# A nanobody against a mycobacterial cupin

The target was a cupin type-2 domain-containing protein from Mycobacterium.

Target sequence: MFVSNAREAEPFVAADLSEIRLLVDRATMGIASVSLAHATVAAGAETMWHRLDDTDEIYFVLSGRGLISVGDESRMVGRGDTVWIPAGTPQKIQNVGPGPLAFLCACGPAYVPECDQRVVP

Starting nanobody, numbered sequentially along the chain: EVQLVESGGGLVQPGGSLTLSCAASGFTFSDYIMAWYRQAPGKKRELVAYINPLDVTTYMKSVKGRFTISRDNAKNSVYLQMNSLRAEDTAVYYCAALSSEEPDEYWGQGTLVTVSS

A model of the two together, with the target as the first chain:
Amino acid sequence: MFVSNAREAEPFVAADLSEIRLLVDRATMGIASVSLAHATVAAGAETMWHRLDDTDEIYFVLSGRGLISVGDESRMVGRGDTVWIPAGTPQKIQNVGPGPLAFLCACGPAYVPECDQRVVP
Amino acid sequence: EVQLVESGGGLVQPGGSLTLSCAASGFTFSDYIMAWYRQAPGKKRELVAYINPLDVTTYMKSVKGRFTISRDNAKNSVYLQMNSLRAEDTAVYYCAALSSEEPDEYWGQGTLVTVSS
């Protein structure tokens, strides 16, 4: 059994400029089927457009308000909303609120850096 | 009681301009994200623009450079300046107020904008 806590994970800035805390990941646990991360986007900030090749991603919004874009569709999301982002689909999320936007990122199969491609929409 | 009342809709020729207004009451206006949405016949309601409590604005691609959202906290009002109007901008425009901390959203009744020769 493995237990992690987001408050104790070391944050880093990802390629899409979000602040990331790895909760369950392939490099640390050797798990290939799924990964989970906690992401934060600061007020006034947004992620860059990117896509994950060969892995589906799910966001679950913990707090704040975001504008999520998946392909050609965009939608306001907030606490409790869940977003499925199909593999290979361009994605971006903008923080539209005055405070931090926080959400979970689940990937299946587990995230690897090689799948993460910055795109221009 | 929360109220959002849109005004300023009407008939305008292509290339023309129109200003929409939304008067708000019943909540702390300065704490809310204010947004304009629109719904054309047979289409889904879509976000047009928003302005947050820190005056950060974002526009949908189809209106960027033509529309400007602004707010006046002293008047509890949000505005949408629409320039260079096109036939595809014809829609009912809705004002929305979005809490940053709760999933609650408030909506106005809408104001019709028709862009036609």
């Amino acid at each position: 059994m493995f237990v992690s806590n987001a408050r104790e994970a070391e944050p880093f800035v990802a390629a899409d400029l979000s602040e990331i805390r790895l909760l369950v990941d392939r490099a640390t646990m050797g798990i290939a089927s799924v990964s989970l991360a906690h992401a934060t986007v600061a007020a006034g900030a947004e992620t860059m457009w990117h896509r994950l090749d060969d892995t589906d991603e799910i966001y679950f919004v913990l707090s704040g308000r975001g504008l999520i874009s998946v392909g050609d569709e965009s939608r306001m999301v907030g606490r409790g909303d869940t977003v499925w982002i199909p593999a290979g689909t361009p994605q971006k999320i903008q923080n539209v609120g005055p405070g931090p936007l926080a959400f979970l990122c689940a990937c299946g199969p587990a995230y690897v850096p090689e799948c993460d491609q910055r795109v221009v929409p | 009681e929360v109220q959002l009342v849109e005004s300023g809709g009407g008939l305008v020729q292509p290339g023309g301009s129109l200003t929409l207004s939304c008067a708000a009451s019943g909540f702390t206006f300065s704490d809310y994200i204010m947004a304009w949405y629109r719904q054309a016949p047979g289409k889904k309601r879509e976000l047009v623009a928003y302005i947050n409590p820190l005056d950060v604005t974002t526009y949908m691609k189809s209106v960027k450079g033509r529309f400007t959202i602004s707010r006046d906290n002293a008047k509890n009002s949000v505005y949408l300046q629409m320039n260079s109007l096109r036939a595809e901008d014809t829609a009912v425009y809705y004002c929305a107020a979005l809490s940053s901390e709760e999933p609650d959203e408030y909506w106005g009744q809408g104001t019709l904008v028709t862009v036609s020769s």

All structures and binding changes described here were predicted by computation, and none was measured.

## The hydrophobic contacts

The first step combined Y50T and L98D, and predicted engagement of the target waned sharply relative to the starting design, which served as the reference. Binder Tyr50, in CDR2, had rested against target Met76 and Val96, and binder Leu98, in CDR3, against the same methionine. The variant could not be placed reliably on the target. Removing an aromatic ring and bringing a carboxylate to a nonpolar surface were both plausible causes, but their effects could not be separated.

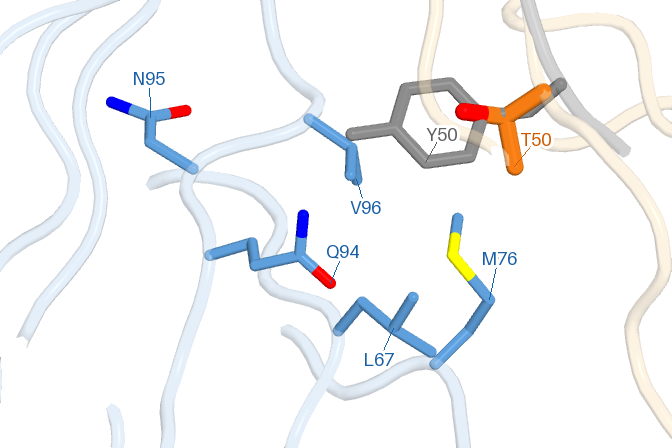
Y50T near target Met76, Gln94 and Val96, with the old side chain in gray, the new one in orange and target residues in blue. Here and below, any dashes link polar atoms that lie close in one sampled model; the discussion ignores those that don't recur across predictions.

Applied to the same reference, I33Y was predicted to be highly detrimental to binding. Binder Ile33, in CDR1, had nestled against target Arg65 and Val96, whereas the tyrosine variant had no dependable bound structure. The ring may have been too bulky for a space that suited a compact, branched side chain.

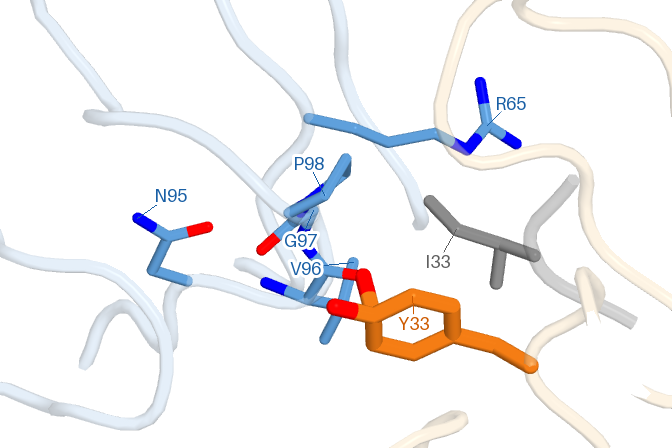
I33Y beside target Arg65, Val96 and Pro98.

For I33N, the prediction came down to two words: much worse. Asparagine is close to isoleucine in size, yet it too left the binding geometry uncertain. Bulk was therefore unlikely to be the only constraint, and a polar amide probably made a poor partner for target Val96 and the hydrocarbon stem of Arg65.

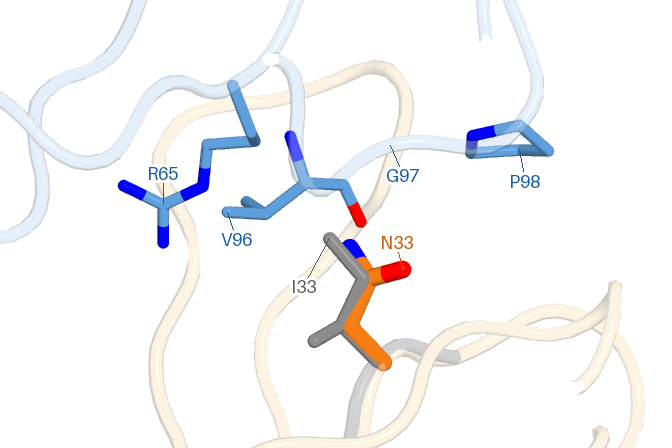
I33N overlaid on the reference pose, with target Arg65, Val96 and Pro98.

The modelled affinity of the S100G variant appeared far lower than that of the reference. Binder Ser100, in CDR3, had lain against target Pro98, and no convincing complex emerged without it. Glycine removes the side chain and frees the backbone, so either lost contact or a looser loop could have been responsible.

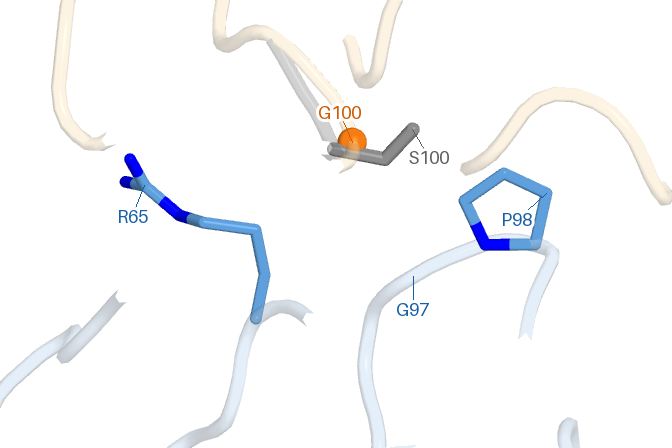
S100G next to target Arg65, Gly97 and Pro98.

## CDR3 and the target's loops

E105Q was roughly neutral for predicted binding. Binder Glu105 had formed a salt bridge with target Arg65, which the glutamine only grazed. Elsewhere in the binder, Leu98 gained contact with that arginine and Glu102 gained a backbone hydrogen bond to it, perhaps offsetting the loss. The salt bridge thus seemed dispensable, but the edit was not retained.

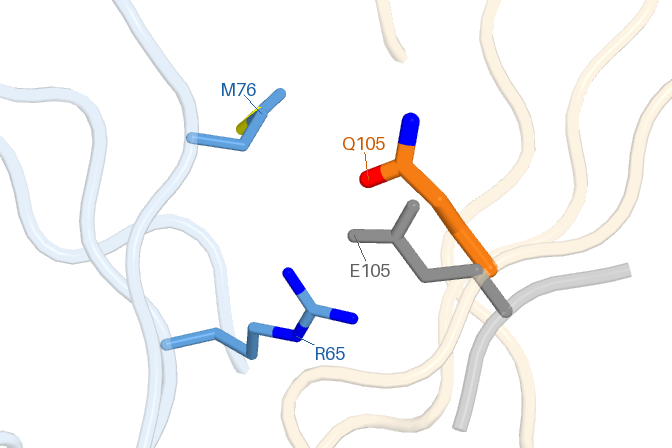
E105Q with target Arg65 and Met76.

When N52D and S100T were made together, computed binding went down steeply. Binder Asn52 had hydrogen-bonded to the backbone of target Val96, while binder Ser100 had touched target Pro98. No trustworthy arrangement was found for the variant. Aspartate lacks the donor group that lets asparagine bond to a backbone carbonyl, and threonine's extra methyl might have crowded the loop, although neither edit was tested alone.

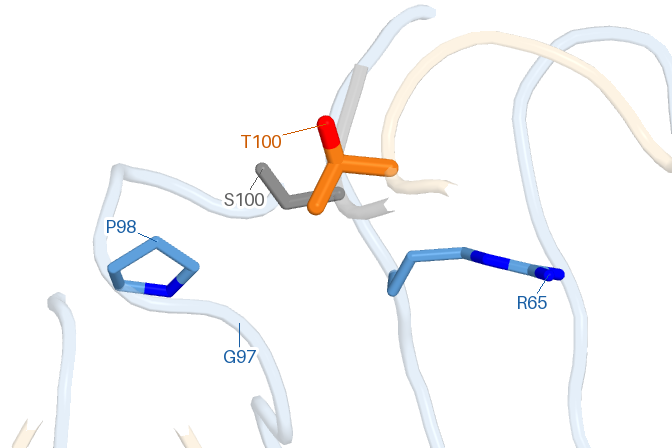
S100T superimposed on the reference pose, near target Arg65, Gly97 and Pro98.

With S100N and E101D, predicted engagement persisted essentially unchanged. Binder Asn100 kept the contact with target Pro98, and binder Asp101 made a backbone hydrogen bond to target Arg79, which the glutamate had scarcely reached. Binder Glu102 and Pro103 also gained backbone hydrogen bonds to target Arg65. Serine was evidently replaceable in this pairing, but the added bonds brought no net advantage, and the reference stood.

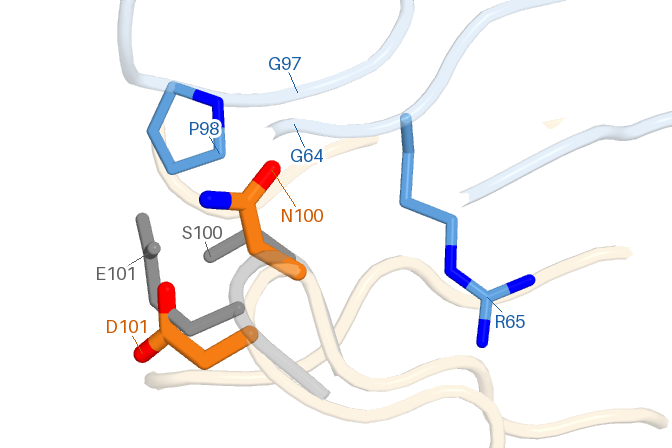
S100N and E101D alongside target Gly64, Arg65 and Pro98.

Introduced as a pair, S100M and P103D were predicted to be severely detrimental. In the reference, Ser100 met target Pro98, while binder Pro103 only brushed target Arg65 and Arg79. The variant's contacts could not be established. A long methionine may have fitted poorly, or the loop may have missed the restraint of its proline.

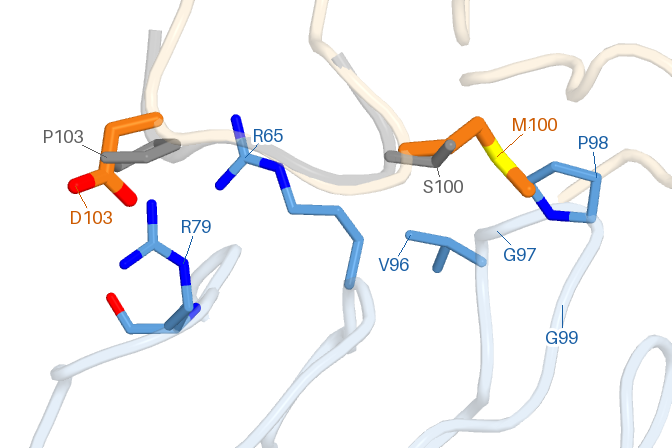
S100M and P103D laid over the reference pose, with target Arg65, Arg79 and Pro98.

For P103Y alone, the prediction was, in a word, worse, though less so than for the preceding pair. The variant's placement was again uncertain, and the proline's faint contacts with target Arg65 and Arg79 did little to explain the loss. Both replacements of binder Pro103 were consistent with a role in holding CDR3 in shape.

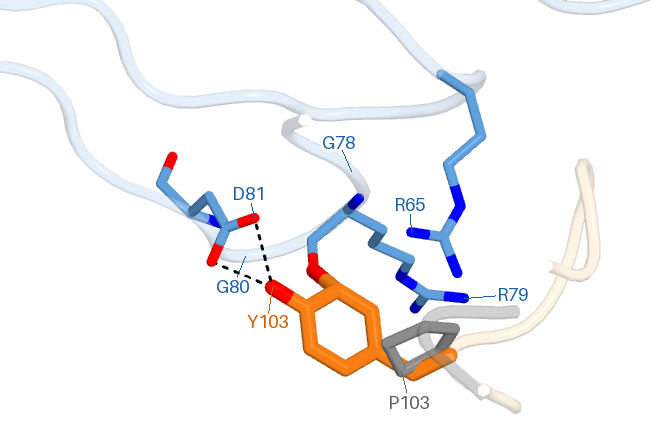
P103Y near target Arg65, Arg79 and Asp81.

## The surface around target Met76 and Val96

The variant carrying Y50K and L54G seemed to have a far lower computed affinity than the reference. Binder Tyr50 had covered target Met76 and Val96, and binder Leu54 had leaned on target Pro98. With a charged chain replacing one and no side chain replacing the other, no well-defined complex was obtained. Lost nonpolar packing was a reasonable explanation, although, as in the first step, the tyrosine's own share was not isolated.

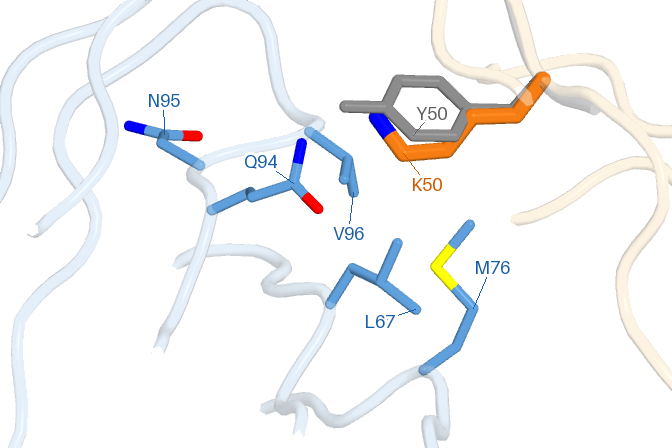
Y50K placed on the reference pose, among target Leu67, Met76 and Val96.

L98I was about neutral for modelled binding and was not carried forward. Binder Leu98 had contacted target Met76, whereas isoleucine settled against target Arg65, to which binder Glu102 also gained a backbone hydrogen bond. This position apparently tolerated a differently branched hydrocarbon, with one contact standing in for another.

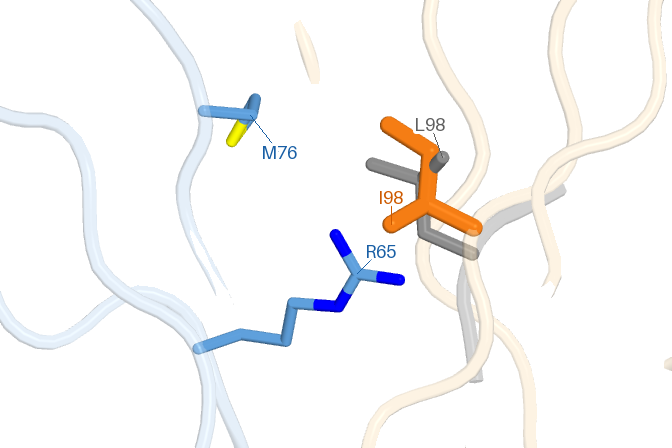
L98I with target Arg65 and Met76.

With I33M, predicted binding went down a long way. Methionine preserved the nonpolar character of binder Ile33, but no credible pose replaced the original fit against target Arg65 and Val96. Taken with the tyrosine and asparagine results, this suggested that the site required isoleucine's shape as well as its hydrophobicity.

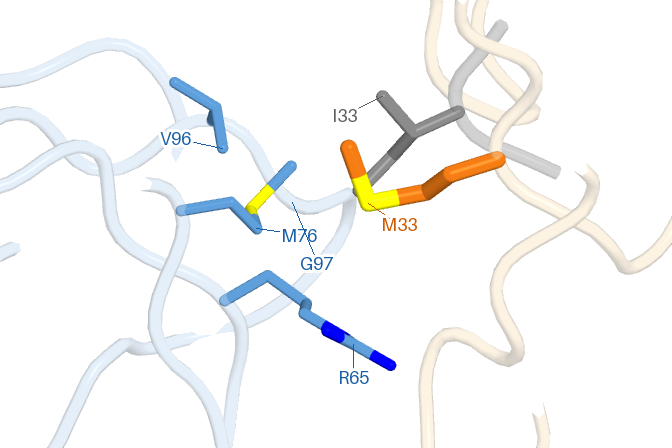
I33M beside target Arg65, Met76 and Val96.

For I33E combined with S99Y, modelled engagement waned drastically. Binder Ile33 had packed against target Arg65 and Val96, and binder Ser99 had made a backbone hydrogen bond to that arginine. The new side chains could not be located with confidence. Any attraction between glutamate and arginine was apparently insufficient, in keeping with the other losses at position 33, though the large tyrosine could also have contributed.

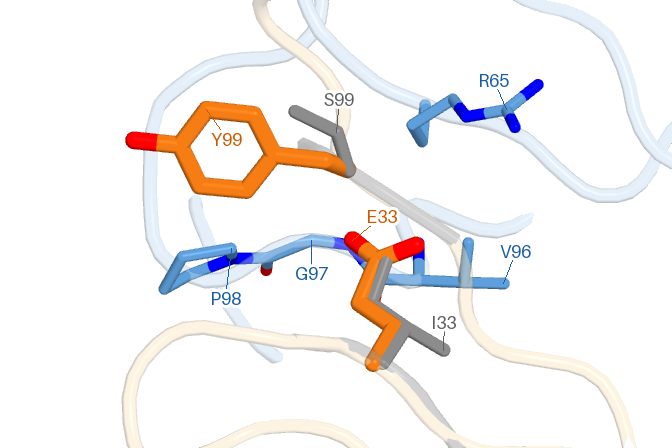
I33E and S99Y overlaid on the reference pose, with target Arg65, Val96 and Pro98.

## The polar contacts at target Arg79, Gln94 and Arg65

Applied to the still unchanged starting design, E102D was predicted to be beneficial, and the variant became the reference. Binder Glu102 had formed a salt bridge with target Arg79, while the shorter aspartate made a backbone hydrogen bond to target Arg65. Neighboring binder Glu101 gained a hydrogen bond to the backbone of target Gly64 and a backbone-to-backbone bond with Arg79. Because the bond from position 102 to Arg65 had also appeared in neutral steps, the benefit more likely reflected a wider reseating of the loop with its charge preserved.

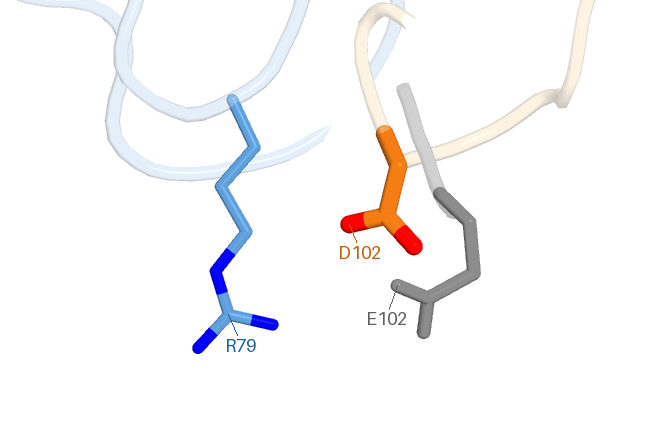
E102D and target Arg79.

T58N, added to that reference, could be summed up as better in prediction, and it was kept. Binder Thr58, in CDR2, had hydrogen-bonded to target Gln94, whereas asparagine made only glancing contact. These contacts did not explain the improvement.

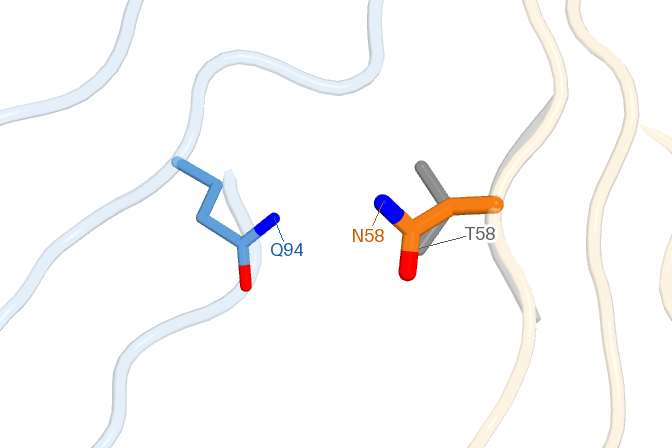
T58N and target Gln94.

The expected affinity of the E105R variant appeared far lower than that of the reference, which now held E102D and T58N. Binder Glu105 had by then been only marginally in touch with target Arg65 and Met76, but arginine put a positive charge close to Arg65. Binder Leu98 gained contact with that residue, while binder Pro103 lost its packing against target Asp81. Since uncharged glutamine had been tolerated earlier, repulsion was a likelier cause than loss of the acid. The edit was dropped.

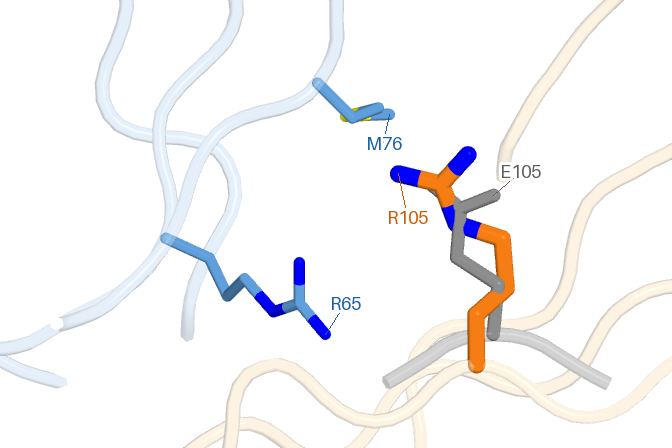
E105R near target Arg65 and Met76.

N58D and S99P together were favorable for predicted binding, and both were retained. Binder Asp58 restored a hydrogen bond to target Gln94, and binder Pro99 preserved the backbone hydrogen bond that serine had made to target Arg65. Proline can still accept such a bond through its carbonyl and may have steadied CDR3, but the gain could not be assigned to either edit.

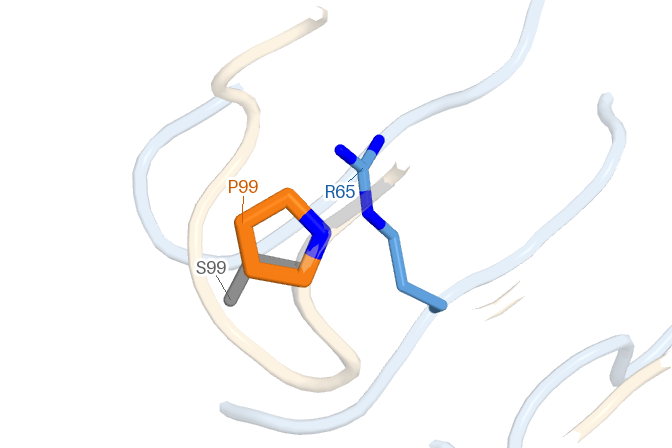
S99P beside target Arg65.

## What the target wanted from a binder

The best design carried T58D, S99P and E102D relative to the start, and was predicted to bind far better, with a confidently modelled interface.

Final sequence: EVQLVESGGGLVQPGGSLTLSCAASGFTFSDYIMAWYRQAPGKKRELVAYINPLDVTDYMKSVKGRFTISRDNAKNSVYLQMNSLRAEDTAVYYCAALPSEDPDEYWGQGTLVTVSS

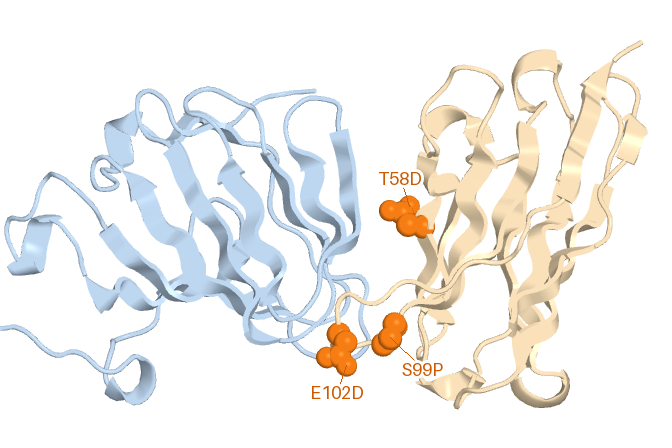
The whole final complex, with the target in pale blue, the binder in pale orange and the side chains changed from the start as orange spheres.

The predictions favored keeping the nonpolar contacts intact. Binder Ile33 fitted target Arg65 and Val96, and no replacement tried was tolerated. Binder Leu47, Tyr50 and Leu98 gathered around target Met76, with isoleucine also acceptable at 98, while binder Pro53, Leu54 and Ser100 met target Pro98. Among the polar contacts, binder Asn52 bonded to the backbone of target Val96 and Gly97, binder Tyr50 and Asp58 bonded to target Gln94, and binder Lys44 paired with target Glu73.

In CDR3, the predictions favored an acidic loop with prolines at 99 and 103. Its Pro99, Asp102, Pro103 and Asp104 held target Arg65 through backbone hydrogen bonds, and its Glu101 and Asp102 formed salt bridges with target Arg79. The binder changes to avoid were glycine at 100, tyrosine at 103 and a positive charge at 105, along with, on the weaker evidence of paired edits, small polar or charged residues in place of Tyr50 or Leu98.